# Substitutions in a two-helix minibinder against a cyanobacterial calcium-binding protein

The binder covered a patch of a Cyanophyceae calcium-binding protein where strands presented aromatic, leucine and proline side chains, flanked by a cluster of acidic residues and an arginine-bearing loop. The design was a 64-residue minibinder with two helices.

Target sequence: MSPIEQDEVREQRITMEIVVDAYTAEEQALGWYYYLERTLQFPFMATYMMQRRGAAEKEAKPVKVIAMADEEECEHEMFVEVEWDGDVLPIPLEELTFTSGDSQQSEEMAAKTQEAIEDWHYWVHQGNTF

Starting binder: QEDEEEEDEEALKEFLAAIKEIRAMRAELKKNAKDNPALVKKVLSQLRDLFYQLVRAFLNFSFQ

Predicted complex (target, then binder):
Amino acid sequence: MSPIEQDEVREQRITMEIVVDAYTAEEQALGWYYYLERTLQFPFMATYMMQRRGAAEKEAKPVKVIAMADEEECEHEMFVEVEWDGDVLPIPLEELTFTSGDSQQSEEMAAKTQEAIEDWHYWVHQGNTF
Amino acid sequence: QEDEEEEDEEALKEFLAAIKEIRAMRAELKKNAKDNPALVKKVLSQLRDLFYQLVRAFLNFSFQ
């Protein structure tokens, strides 16, 4: 499937499943929150690209994503709870790239997680805001 | 480099404490939502804005 055809399928999914019947920015954010909460297969591994102060290149930091953040925290963008060197902190989903599902998950479950993350990146990349 | 590591650990600790405080304040406000719902809604919105600003400030400070 070409990138243009994938974008068309993604746009139809967004319109018909994610923000369907959403008439306000707040309703659109809730649509995204619940779509991500039900579709992301927690836990999963992702990468945060760190730009350390003074470094010439970014460093890939593997992190474990364990849940959506609280709904009230996702009014303007989507946050996830991330295990980060022994602590759990909220990270914007926009900043994360899917790496792999849990070792117990099927390839289909991992593909659903990757697709949902890419849907969110696509939405943000199109300049949509809440 | 030692100074940067200490600053990063301090920044992470302060960030985690601030997030915990915001979440605790939100939970307390929601217990009292029926008493003054308009004021509670306004303060909850301000806490959401602070949450967004804190996360972005932390990421920009620590990793840029």
């Amino acid at each position: 499937m070409s990138p243009i055809e994938q974008d068309e399928v993604r746009e139809q999914r967004i319109t018909m499943e994610i923000v369907v019947d959403a008439y306000t920015a707040e309703e659109q954010a809730l649509g995204w929150y619940y779509y991500l909460e039900r579709t992301l297969q927690f836990p999963f591994m992702a990468t945060y690209m760190m730009q350390r102060r003074g470094a010439a290149e970014k460093e890939a930091k593997p992190v474990k994503v364990i849940a959506m953040a609280d709904e009230e925290e996702c009014e303007h963008e989507m946050f996830v709870e991330v295990e980060w060197d022994g602590d759990v902190l909220p990270i914007p989903l926009e900043e994360l790239t899917f790496t792999s599902g849990d070792s117990q998950q099927s390839e289909e479950m991992a593909a659903k997680t990757q697709e949902a993350i890419e849907d969110w990146h696509y939405w943000v990349h199109q300049g949509n805001t809440f | 480099q030692e100074d940067e590591e200490e600053e990063d650990e301090e920044a992470l600790k302060e960030f985690l404490a601030a997030i915990k405080e915001i979440r605790a304040m939100r939970a307390e406000l929601k217990k009292n939502a029926k008493d003054n719902p308009a004021l509670v809604k306004k303060v909850l919105s301000q806490l959401r804005d602070l949450f967004y600003q804190l996360v972005r400030a932390f990421l920009n400070f620590s990793f840029q």

Every structure here was modeled, and every verdict on binding was a prediction drawn from the modeled interface, not a measurement. Each mutant was made from and compared with the current lead, initially the starting binder.

## 1. V55W

V55W ranked far lower than the starting binder. On binder helix 2, Val55 had rested against target Phe79 and Pro92, and tryptophan kept both while adding Ile91. However, binder Phe15 lost target Leu89 and Pro90, and binder Leu59 lost Pro92, suggesting that the bulky ring disturbed the surrounding fit.

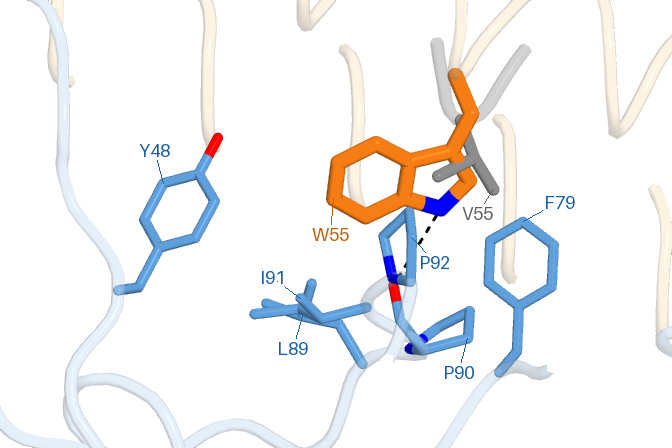
V55W near target Phe79, Ile91 and Pro92, with the old side chain gray, the new one orange and target residues blue. Here and below, any dashes link polar atoms that lie close in one sampled model; some don't hold up in repeat predictions, and the text doesn't count them.

## 2. R23F

With R23F, the design ranked much lower. Arg23 on binder helix 1 had formed salt bridges with target Glu73 and Glu81, and the mutant could not be placed reliably. An uncharged ring probably made a poor partner for those carboxylates.

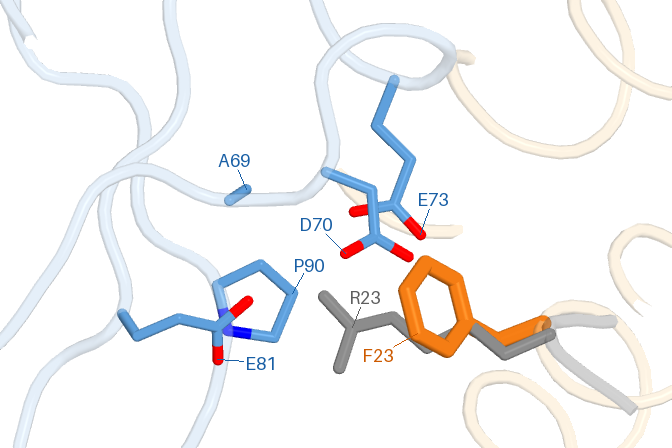
R23F laid onto the earlier pose, beside target Glu73 and Glu81.

## 3. F63D

F63D ranked about level and was not kept. Binder Phe63, at the end of helix 2, had lain against target Tyr48, Met50 and Trp84. Aspartate instead hydrogen-bonded to Tyr48 and touched target Gln51, while binder Phe58 picked up Trp84, perhaps compensating for the missing ring.

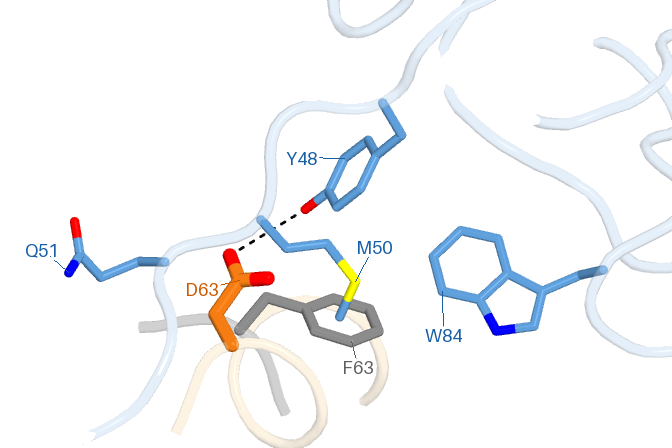
F63D among target Tyr48, Met50, Gln51 and Trp84.

## 4. L16H + I19M + R23Q

The mutant L16H + I19M + R23Q ranked far lower. On binder helix 1, Leu16 had contacted target Asp87 and Leu89, and Ile19 had covered target Pro90. No dependable binding mode emerged. Losing the charge of binder Arg23 was a plausible cause, though the three changes were not separated.

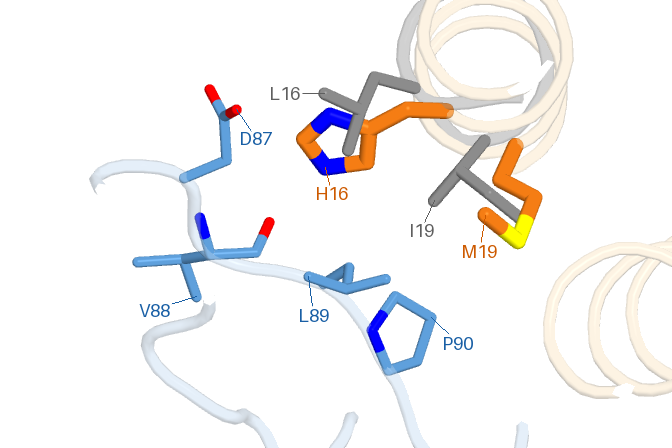
L16H and I19M laid onto the earlier pose, near target Asp87, Leu89 and Pro90.

## 5. L16V

L16V ranked higher and became the current lead. Valine retained leucine's contacts with target Asp87 and Leu89. Along the same helix, binder Asp8 gained a salt bridge to target Arg52, while binder Leu12 and Lys13 settled against target Trp84 and Asp87, respectively. The shorter side chain may have let helix 1 sit more snugly.

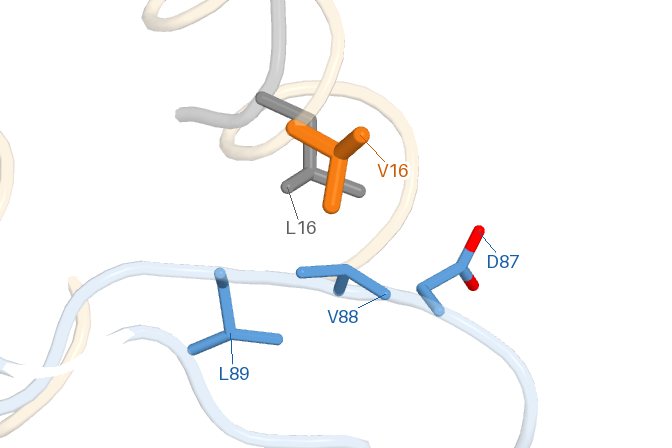
L16V beside target Asp87, Val88 and Leu89.

## 6. K13H + R23D + K30V

Together, K13H + R23D + K30V ranked far below the current lead. The original binder residues had all made salt bridges: Lys13 to target Asp87, Arg23 to target Glu73 and Glu81, and Lys30 to target Glu72. The mutant's placement was uncertain, plausibly because it shed positive charges and brought a negative one to an acidic surface.

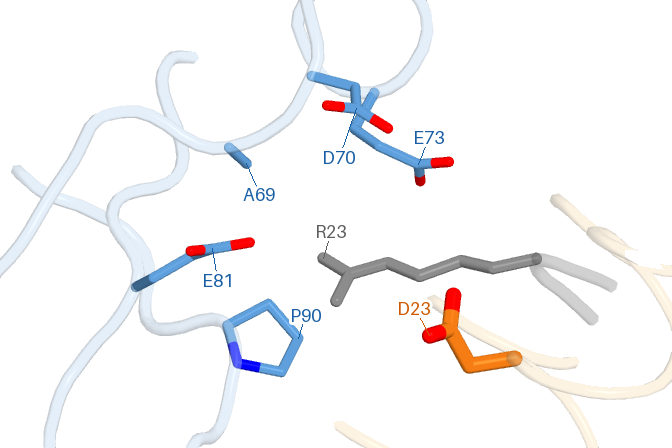
R23D with target Asp70, Glu73 and Glu81.

## 7. F15L

The single change F15L ranked much lower. Phe15 on binder helix 1 had covered target Leu89 and Pro90, whereas leucine held no lasting contact. Binder Asp8, Leu12 and Lys13 also lost the contacts gained in mutant 5, so the ring probably helped seat this stretch of helix.

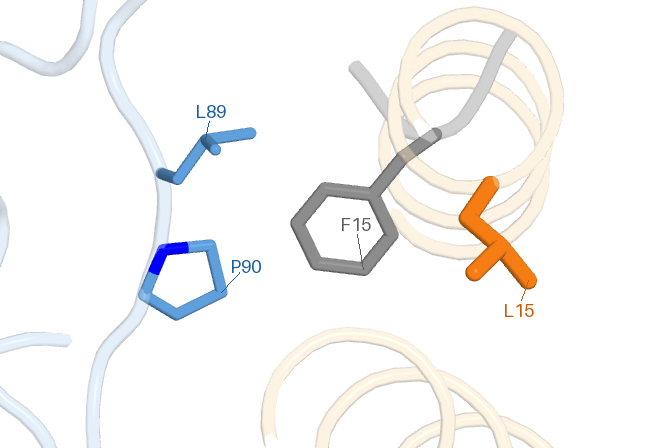
F15L opposite target Leu89 and Pro90.

## 8. D8E

D8E left the ranking essentially unchanged and was not adopted. Glutamate preserved the salt bridge from binder helix 1 to target Arg52, so either length of acid seemed acceptable, despite some packing lost elsewhere.

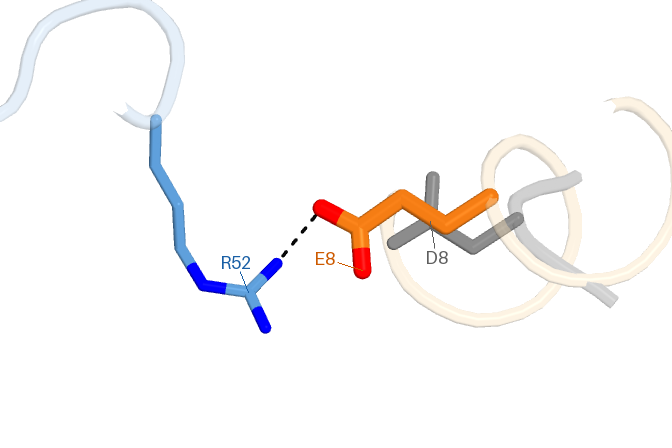
D8E next to target Arg52.

## 9. F58N

F58N sent the design far lower in rank. Phe58 on binder helix 2 had nestled against target Trp84 and Leu89. Asparagine found no stable partner, probably being too short and polar for this hydrophobic spot.

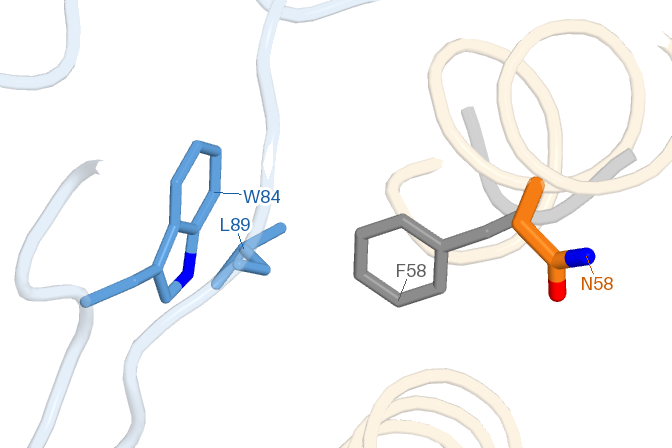
F58N facing target Trp84 and Leu89.

## 10. F51T + V55L + F58A

Combining F51T + V55L + F58A gave a much lower rank. Binder Phe51 had spanned target Glu73, Phe79 and Pro90, but threonine only grazed Pro90. Binder Leu55 met target Ile91 in place of Phe79 and Pro92, and binder Ala58 made no persistent contact. Removing two rings likely hollowed out the face of helix 2, although each change's share was unknown.

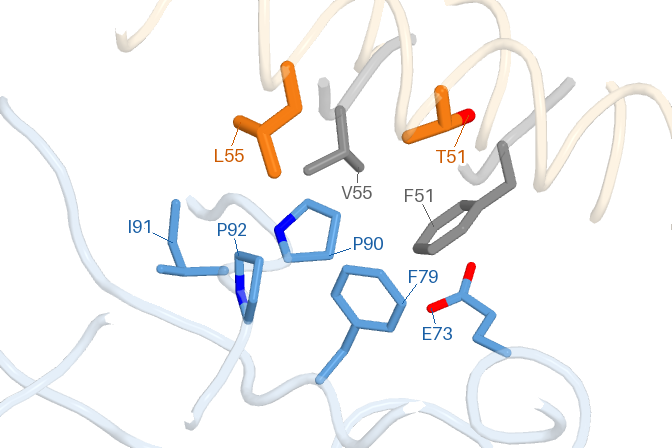
V55L and F51T near target Phe79, Pro90, Ile91 and Pro92.

## 11. F58L

F58L ranked far lower. Leucine merely brushed target Leu89 and missed Trp84, both of which phenylalanine had covered, and binder Leu12 and Val16 lost packing too. Alongside mutant 9, this suggested that the position needed the ring's reach or shape as well as hydrophobicity.

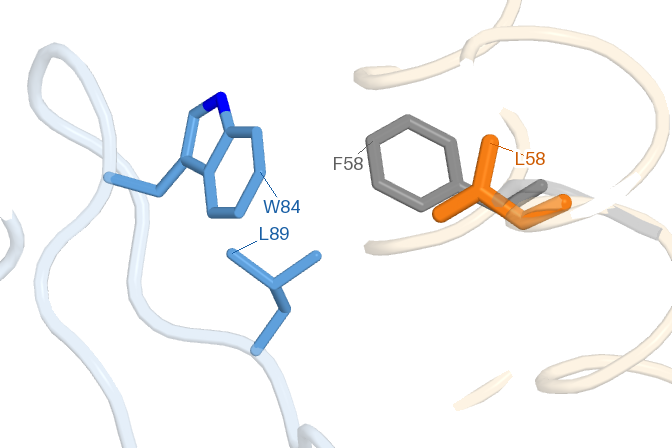
F58L beside target Trp84 and Leu89.

## 12. F15K + V43I + F63Q

For F15K + V43I + F63Q, the rank was much lower. The binder shifted, and its Lys15 paired with target Asp85 instead of covering Leu89 and Pro90. Binder Gln63 kept none of phenylalanine's contacts, and position 43 had no regular target partner before or after. Mutant 7 made the loss of Phe15 a likely contributor.

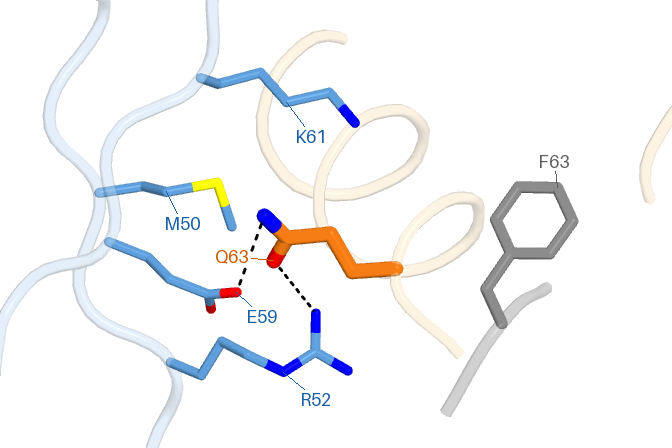
F63Q near target Met50, Arg52 and Glu59, with the old binder laid onto the new pose.

## 13. L12F + F15Y + L59D

L12F + F15Y + L59D ranked far beneath the current lead. Binder Phe12 still met target Trp84, but binder Tyr15 held target Leu89 without Pro90. Binder Leu59 had leaned on target Tyr48 and Pro92; aspartate hydrogen-bonded to Tyr48 but lay close to target Glu95. Repulsion and lost packing may both have contributed.

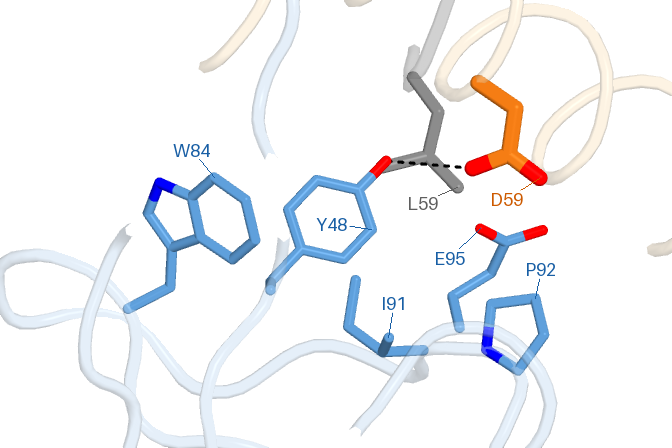
L59D among target Tyr48, Pro92 and Glu95.

## 14. D8I + S62L + F63Q

The mutant D8I + S62L + F63Q ranked higher and took over as the current lead. Binder Ser62 had lacked a steady partner, whereas leucine packed against target Tyr48 and Trp84 and made a backbone hydrogen bond with target Gln51. Binder Gln63 exchanged ring packing for hydrogen bonds to target Tyr48, Lys58 and the Met49 backbone.

At binder position 8, isoleucine gave up the salt bridge to target Arg52 and only skimmed Met50, but binder Glu4 gained contacts with target Arg52 and Arg53. Leu62 may have taken over the hydrophobic role of Phe63, though no single change could be credited.

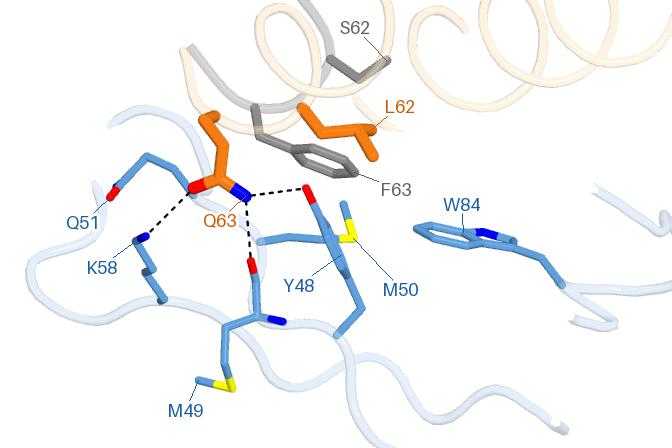
F63Q and S62L near target Tyr48, Met49, Lys58 and Trp84, with the old binder laid onto the new pose.

## 15. K30S + R48H + Q63F

K30S + R48H + Q63F ranked much lower. Binder Ser30 lost the salt bridge to target Glu72. Binder His48 lost the one to target Glu75, though it still touched the acidic cluster. Binder Phe63 packed against target Tyr48 and Met49 without glutamine's hydrogen bonds. The lost polar interactions offered a plausible, but untested, explanation.

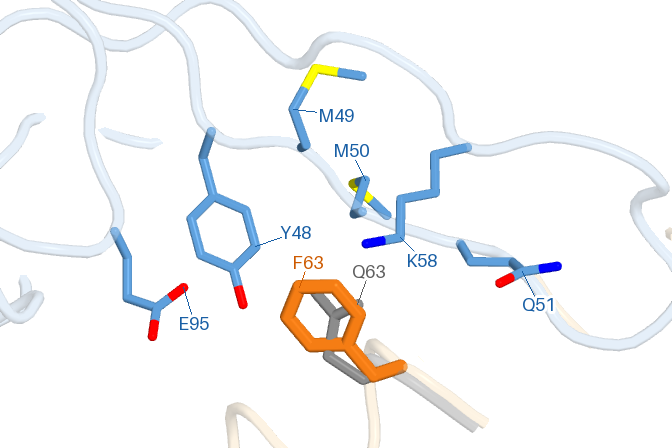
Q63F beside target Tyr48, Met49 and Lys58.

## 16. E6K + K31A + R48L

With E6K + K31A + R48L, the rank held roughly steady, and the current lead stayed. Binder positions 6 and 31 had no consistent target contact in either form. On binder helix 2, Leu48 traded arginine's salt bridge with target Glu75 for packing against Glu73, suggesting that this bridge was dispensable.

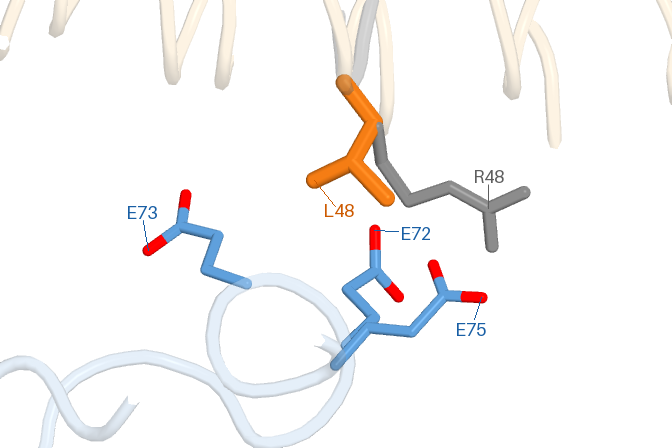
R48L near target Glu72, Glu73 and Glu75.

## 17. E4A + R48P + Y52R

E4A + R48P + Y52R ranked about the same and was not carried forward. Binder Ala4 let go of target Arg52 and Arg53, and binder Pro48 touched target Glu75 without a salt bridge. Binder Arg52 kept tyrosine's packing against target His76 and Phe79 and added a salt bridge to target Glu77. Gains and losses may have canceled.

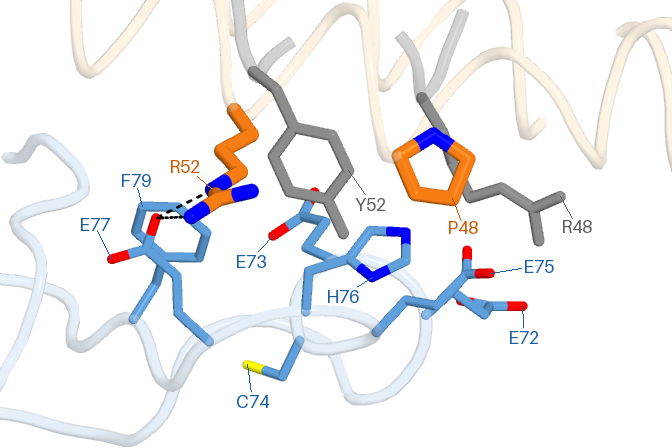
Y52R and R48P with target Glu75, His76, Glu77 and Phe79.

## The final design and what the predictions favored

Mutant 14 was the best overall, carrying D8I + L16V + S62L + F63Q. It ranked far higher than the starting binder, and its interface was predicted with confidence.

Final sequence: QEDEEEEIEEALKEFVAAIKEIRAMRAELKKNAKDNPALVKKVLSQLRDLFYQLVRAFLNFLQQ

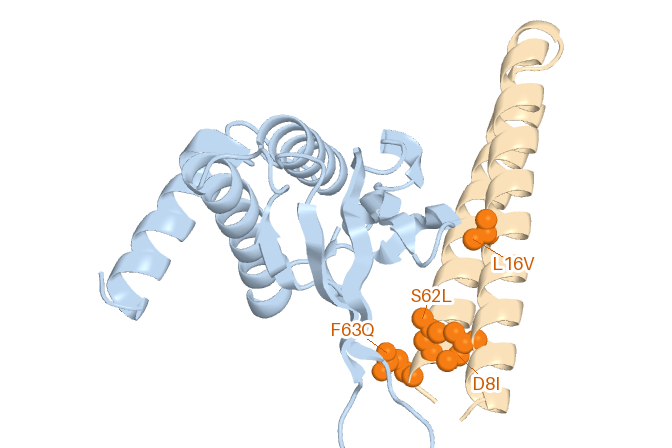
The final complex, with the target pale blue, the binder pale orange and side chains that differ from the start as orange spheres.

The predictions favored a closely fitted hydrophobic center. Binder Phe15 and Phe58, over target Leu89 and its neighbors, had the clearest support, since even leucine ranked far lower at either position. Valine outranked leucine at binder position 16 and tryptophan at 55. Binder Ile19, Phe51 and Leu59 completed this surface but were changed only in combinations.

Toward the target's acidic cluster, the predictions favored positive charge, especially binder Arg23, with Arg26 and Lys30 supplying further salt bridges. Near target Tyr48 and Trp84, they favored a hydrophobic Leu62 beside a hydrogen-bonding Gln63 on the binder, introduced together with Ile8. Binder positions 8, 48 and 52 appeared more tolerant.

The changes to avoid, by these predictions, were replacing the binder's central phenylalanines, crowding position 55, removing the positive charge at 23 and, less certainly, placing an acid at 59 beside target Glu95.